The target was a YcgL domain-containing protein, soil367_10130, from Gammaproteobacteria.

Target sequence: MAERAFISIYRSSRREGMYLYMKRGVSFDELPEALRQQFGKPAHAMDLVLTPDRKLARVDAAKVLDSVADKGFFLQMPPQPEANFPNTNPYIQSPETGAGS

Starting minibinder: SFPIRSFLRRLSNLWIFMRNVDTGNHPEVRRMARELREEFRRYEGRMSEENRRYAREIFRMIERLINQ

A model of the two together, with the target as the first chain:
Amino acid sequence: MAERAFISIYRSSRREGMYLYMKRGVSFDELPEALRQQFGKPAHAMDLVLTPDRKLARVDAAKVLDSVADKGFFLQMPPQPEANFPNTNPYIQSPETGAGS
Amino acid sequence: SFPIRSFLRRLSNLWIFMRNVDTGNHPEVRRMARELREEFRRYEGRMSEENRRYAREIFRMIERLINQ
């Protein structure tokens, strides 16, 4: 039997690639001040019903559900640029996200 | 007139979302892609060639994710 939650997903205005998964009914204003400052103004990206077996691109759905059940949210950090990122010129790839490929 | 920057941002945002959250195997993501495609078809004649080229490239990347 799949445990599931109705989730709203928001994108960060400050960090491309940072996403916030929130249980339905939880307000962004209820989240810790430090998180809200780091995340910036939330922009709604998608609503979905999340089950433990749903395939997500970068994180395990069960982990997201555990966090949402515990705290009401899950904060997904953008991919961390490692030493490889400094060796790649991101400015040439995209002035914004314009490389697209 | 057509707000080209908003369109391009929404298109880019969908592609970034798919790379980080949902790879396009789900109906909700596919619906969003179809809606943006239709909007592009309706308004591409009002865009510069540079913006059309940019949009087409993003659409190609989205299509690859959806069709995998």

All structures and effects described here were computed, not measured.

## Candidate 1

Put simply, W to S at position 15 was predicted to make the binder hold the target far less tightly. This helix 1 tryptophan had no consistent target partner, yet with serine the binder could not be placed reliably. The contacts do not explain this; perhaps the ring supported the binder's own fold.

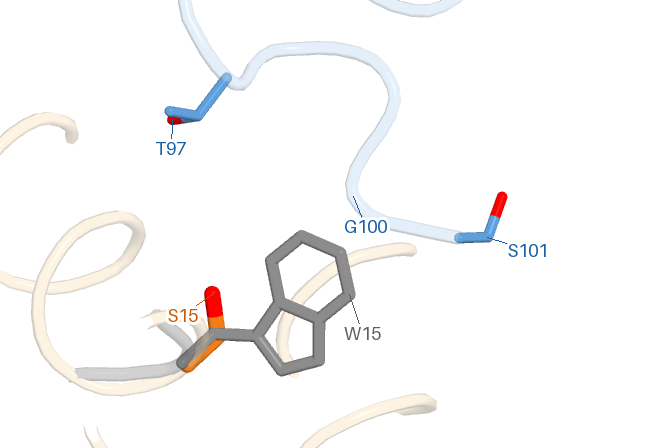
W to S at position 15, overlaid on the earlier pose near target T97, G100 and S101, with the old side chain gray, the new orange and target residues blue. Throughout, dashed lines are the polar contacts of just the one model drawn; the discussion ignores those that don't recur across predictions.

## Candidate 2

For D to L at position 22, the prediction was enhanced binding. This loop residue traded a salt bridge with target R54 for packing against target M46, suggesting that nonpolar contact was worth more here than the charge pair. The candidate became the current lead.

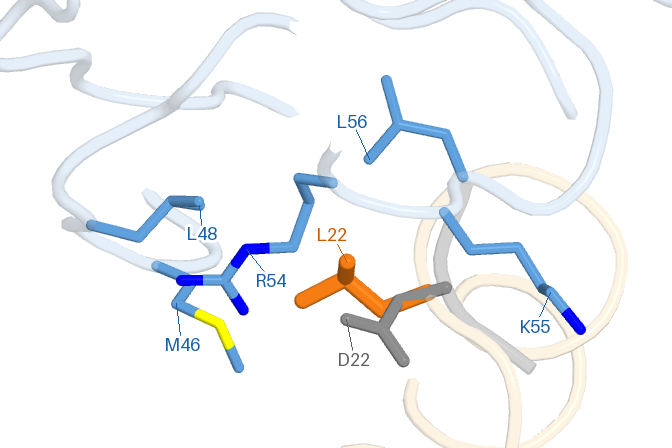
D to L at position 22, with target M46, L48 and R54.

## Candidate 3

The variant with F to Y at position 17 fell far short of the current lead in predicted binding. From helix 1, phenylalanine had nestled against target I9, Y19, A45 and M46, whereas tyrosine gave no dependable binding mode. That largely nonpolar patch probably could not accommodate the hydroxyl.

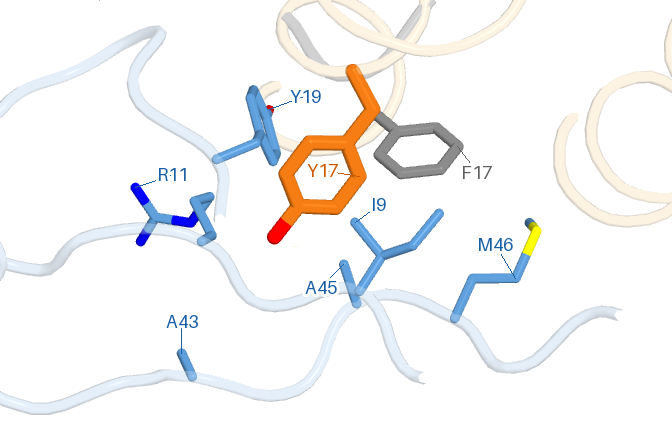
F to Y at position 17, overlaid on the earlier pose, with target I9, Y19, A45 and M46.

## Candidate 4

With W to Y at position 15 and M to R at position 61, the target was predicted to be engaged better than by the current lead. Neither original residue had a steady partner; both replacements met target F85. From helix 3, binder R61 also touched target P86 and hydrogen-bonded to the target's N84 backbone, while binder R19 gained a salt bridge with target E82. Both mutations were kept, their separate contributions unknown.

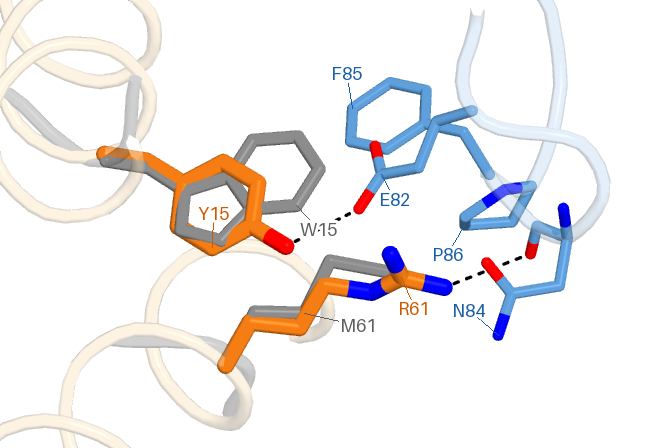
W to Y at position 15 and M to R at position 61, with the old binder overlaid on the new pose beside target E82, N84, F85 and P86.

## Candidate 5

For S to R at position 12, the computed binding verdict was favorable. This helix 1 serine had only grazed target I92. Arginine, long and positively charged, formed a salt bridge with target E16, lay against target F85 and hydrogen-bonded to the target's P86 backbone. It was carried forward.

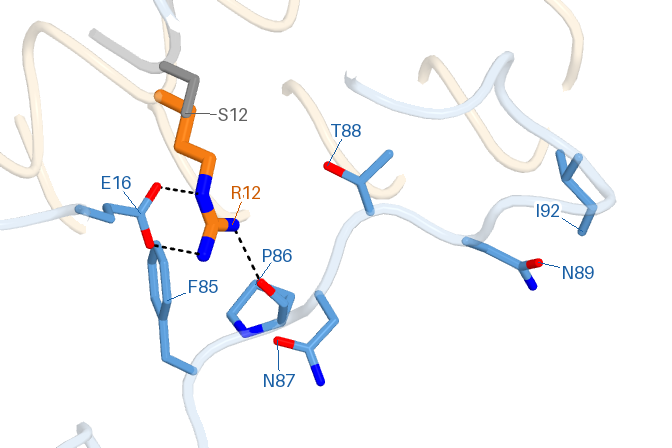
S to R at position 12, with target E16, F85 and P86.

## Candidate 6

In short, V to L at position 29 left the predicted grip about as before. The longer side chain reached from helix 2 to rest on target M46, which valine had only brushed, but binder Y15 and R61 lost polar bonds to target E82, possibly offsetting that. Valine stayed.

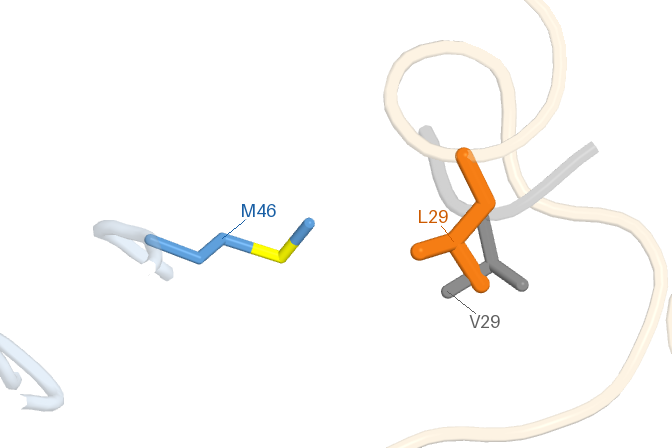
V to L at position 29, with target M46.

## Candidate 7

For N to Q at position 51, the prediction was essentially unchanged binding. This helix 3 amide exchanged glancing contacts with target I92 and Q93 for an equally faint one with target Y91. The current lead stood.

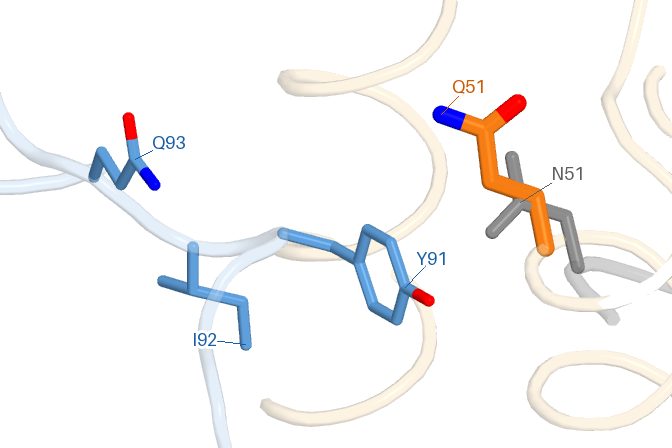
N to Q at position 51, with target Y91, I92 and Q93.

## Candidate 8

The variant with R to E at position 9 and N to Q at position 51 roughly matched the current lead in predicted binding. In helix 1, glutamate reached target I92 where arginine had lacked a partner, and binder Q51 settled against target Y91. Binder E50 and E57 lost contacts, perhaps cancelling the gains, and the pair was not adopted.

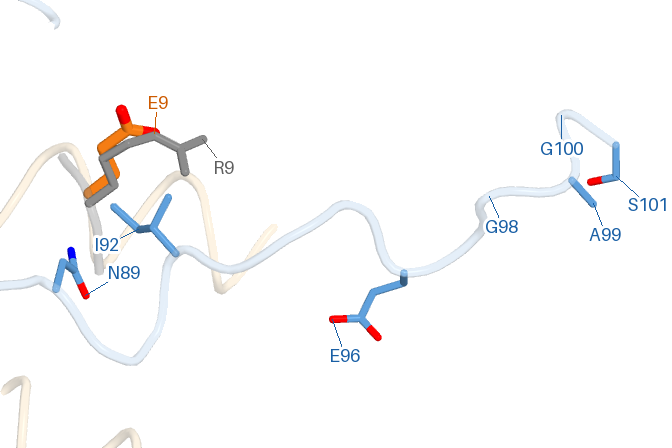
R to E at position 9, with target N89 and I92.

## Candidate 9

With T to P at position 23 and N to Q at position 51, modelled engagement was better than the current lead's. Threonine had touched only target A57; proline lay along target K55, L56 and A57, and may have stiffened the binder's loop. Glutamine had been neutral alone and held no lasting contact here, so proline probably supplied the gain. Both were retained.

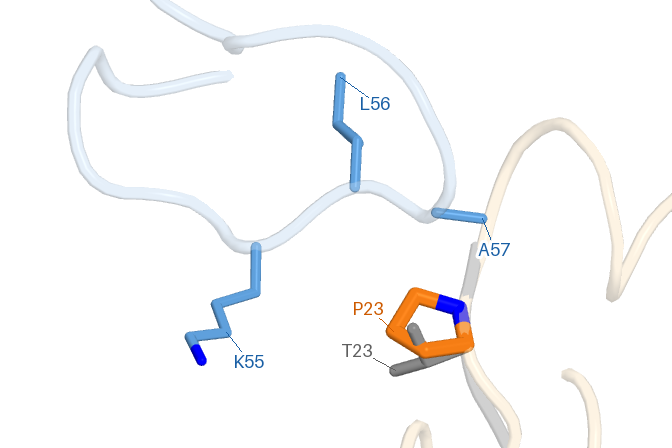
T to P at position 23, with target K55, L56 and A57.

## Candidate 10

For I to F at position 16 with N to F at position 20, the predicted verdict was strongly unfavorable. In helix 1, position 16 lost its packing against target Y19, and position 20 gained target G17 but gave up its hydrogen bond to target R58, which a phenyl ring cannot make. Either mutation could have been responsible; neither was kept.

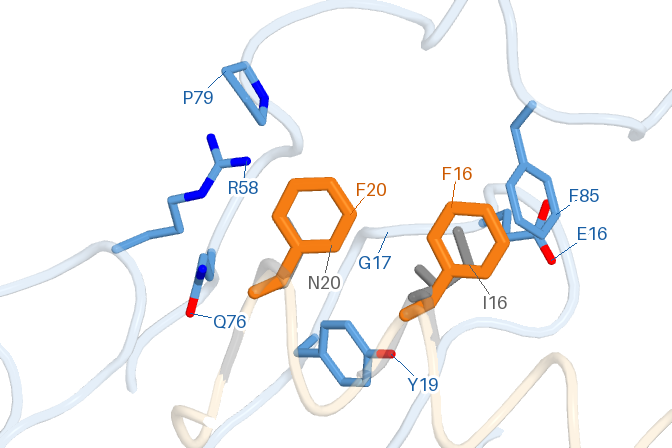
I to F at position 16 and N to F at position 20, with target G17, Y19 and R58.

## Candidate 11

Simply put, Y to N at position 15 greatly loosened the predicted hold. Tyrosine had leaned on target F85 and hydrogen-bonded to target E82; asparagine did neither, and binder R19 lost its salt bridge too. Together with the serine result, this suggested a need for a large ring, and tyrosine stayed.

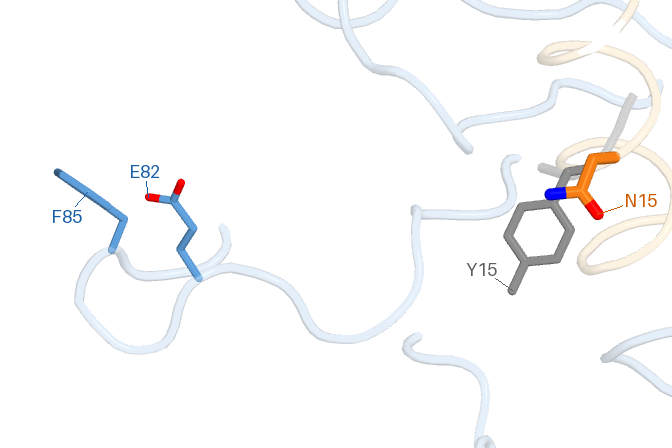
Y to N at position 15, with target E82 and F85.

## Candidate 12

For F to L at position 17 with V to F at position 21, the prediction was sharply reduced binding. Both original helix 1 residues had pressed against target Y19, with valine also bonding backbone to backbone with target A57. No reliable complex emerged, and the pair was dropped. Losing one ring or crowding in another could each explain it.

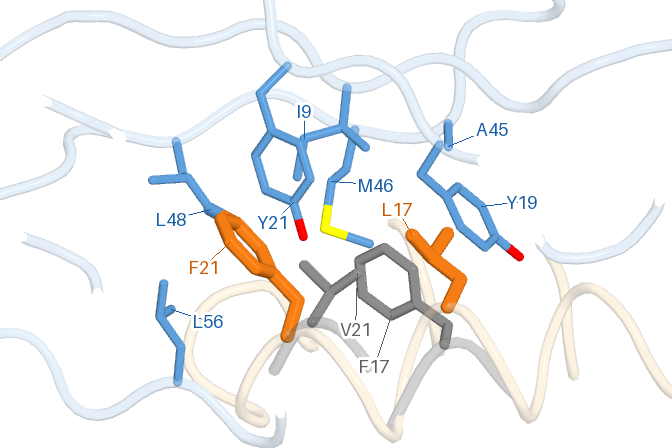
F to L at position 17 and V to F at position 21, with target Y19, Y21 and M46.

## Candidate 13

The variant with R to T at position 12 and P to I at position 23 badly underperformed the current lead in predicted binding. Threonine lost the salt bridge to target E16 and the hydrogen bonds to the target's P86 and N87 backbone, while isoleucine kept only target A57. The blame could not be divided, and both were discarded.

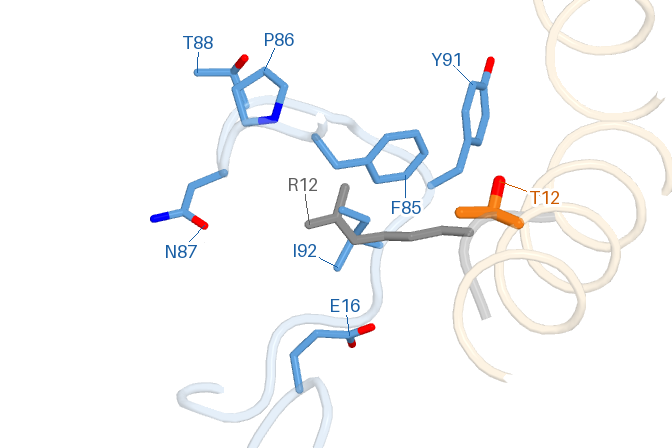
R to T at position 12, with target E16, F85 and Y91.

## Candidate 14

With V replacing F at position 17, modelled engagement was far worse than the current lead's. Phenylalanine had covered target Y19, A45 and M46; with valine, the binder found no convincing placement. Since tyrosine also fared badly, the site seemed to require both size and a wholly nonpolar side chain. Phenylalanine remained.

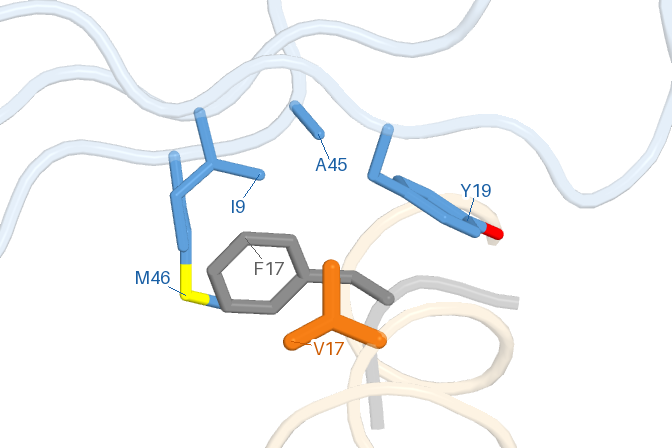
F to V at position 17, with target Y19, A45 and M46.

## Candidate 15

For R to F at position 12, the computed verdict was heavily unfavorable. The ring still touched target E16 but offered no salt bridge or hydrogen bonds, and nearby binder Y15 and I16 lost contacts too. Arginine, which stayed, apparently helped hold the target's loops against helix 1.

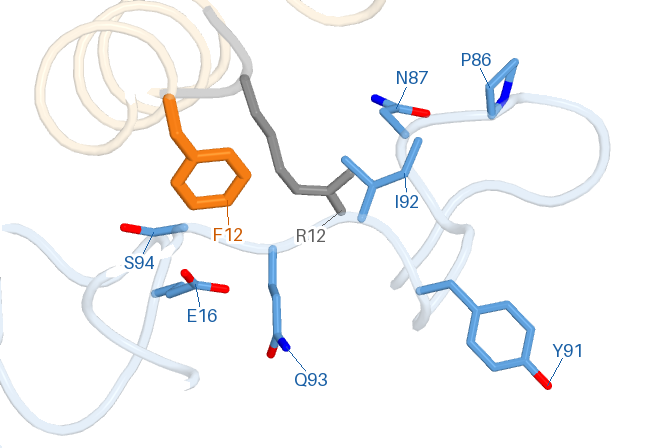
R to F at position 12, with target E16, P86 and N87.

## Candidate 16

In plain terms, Y to R at position 54 was predicted to make the binder stick less tightly. Tyrosine on helix 3 had rested against target P86 and N89, probably because a flat ring suits proline's surface. Arginine found no regular partner, the pose shifted, and binder R12 lost contacts. Tyrosine was retained.

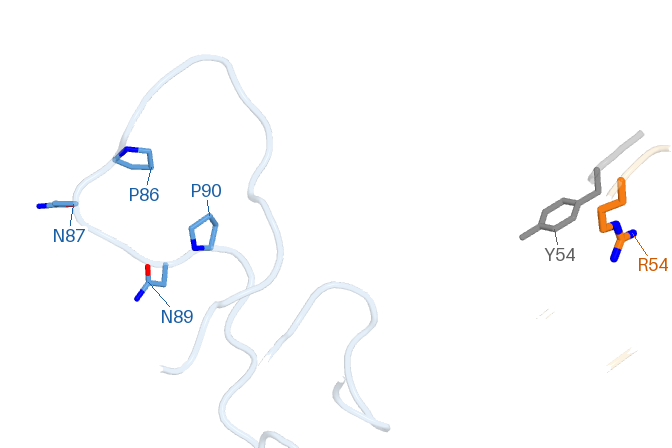
Y to R at position 54, with target P86 and N89.

## Candidate 17

For Q to W at position 51, the prediction was little effect on binding. Unlike glutamine in the current lead, tryptophan reached target Y91, but binder Y54 let go of target N89. The position appeared tolerant, and glutamine stayed.

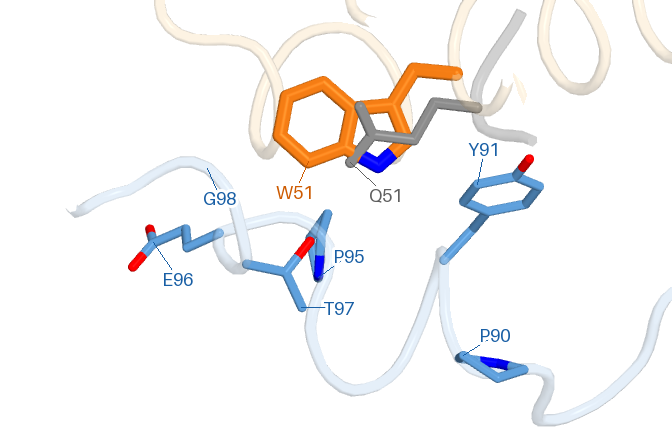
Q to W at position 51, with target P90 and Y91.

## Candidate 18

The variant with R to W at position 9 ran about level with the current lead in predicted binding. Arginine had made no persistent contact and tryptophan merely skimmed target N89 and I92, suggesting a peripheral site. The mutation was not kept.

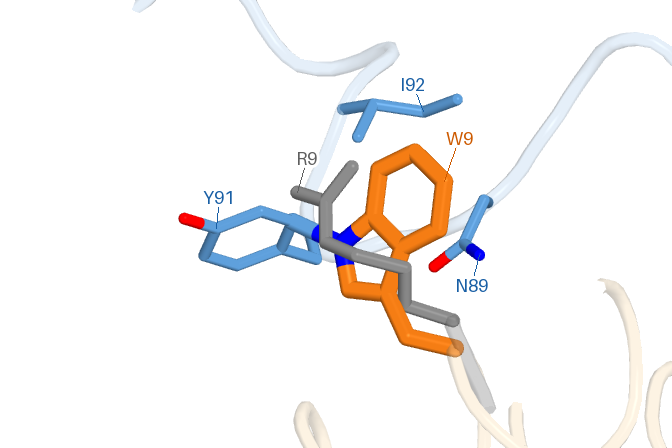
R to W at position 9, with target N89, Y91 and I92.

## Candidate 19

With I to V at position 58, the target was predicted to be engaged about as well as by the current lead. The shorter helix 3 side chain still met target F85, which may have sufficed, although binder I16 and M32 lost some packing. Isoleucine stayed.

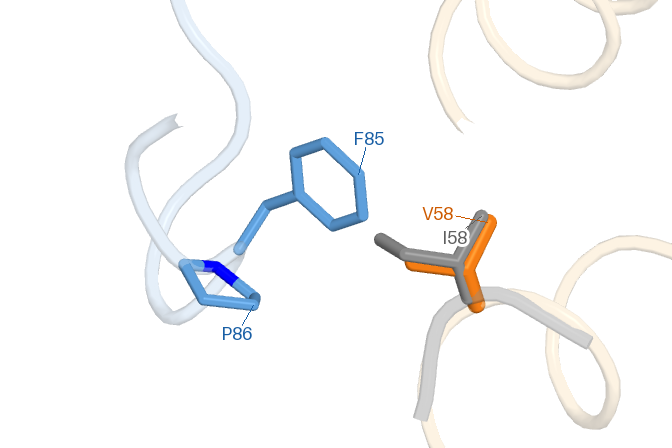
I to V at position 58, with target F85 and P86.

## What the predictions favor

Candidate 9 was the best overall, with far better predicted binding than the start. It carried S to R at position 12, W to Y at 15, D to L at 22, T to P at 23, N to Q at 51 and M to R at 61.

Final sequence: SFPIRSFLRRLRNLYIFMRNVLPGNHPEVRRMARELREEFRRYEGRMSEEQRRYAREIFRRIERLINQ

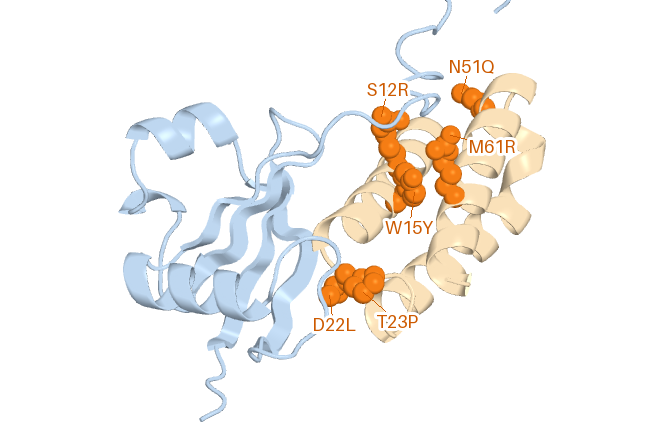
The final complex, with the target pale blue, the binder pale orange and side chains that differ from the start as orange spheres.

Helix 1 carried most of the modelled interface. The predictions favored phenylalanine at binder position 17 against target Y19, A45 and M46, arginine at 12 to pair with target E16 and bond to loop backbone, and an aromatic at 15, where tyrosine joined binder R61 around target E82 and F85. They also favored nonpolar leucine and proline at binder loop positions 22 and 23, and tyrosine at 54 against target P86. Binder I16, N20 and V21 looked worth preserving, though they were changed only in paired mutations. Binder positions 9, 29, 51 and 58 tolerated the substitutions tried.

The predictions argued against small polar residues at binder position 15, a hydroxyl or smaller side chain at 17, giving up arginine at 12, arginine at 54, and the tested combinations that put bulky rings at 16, 20 or 21.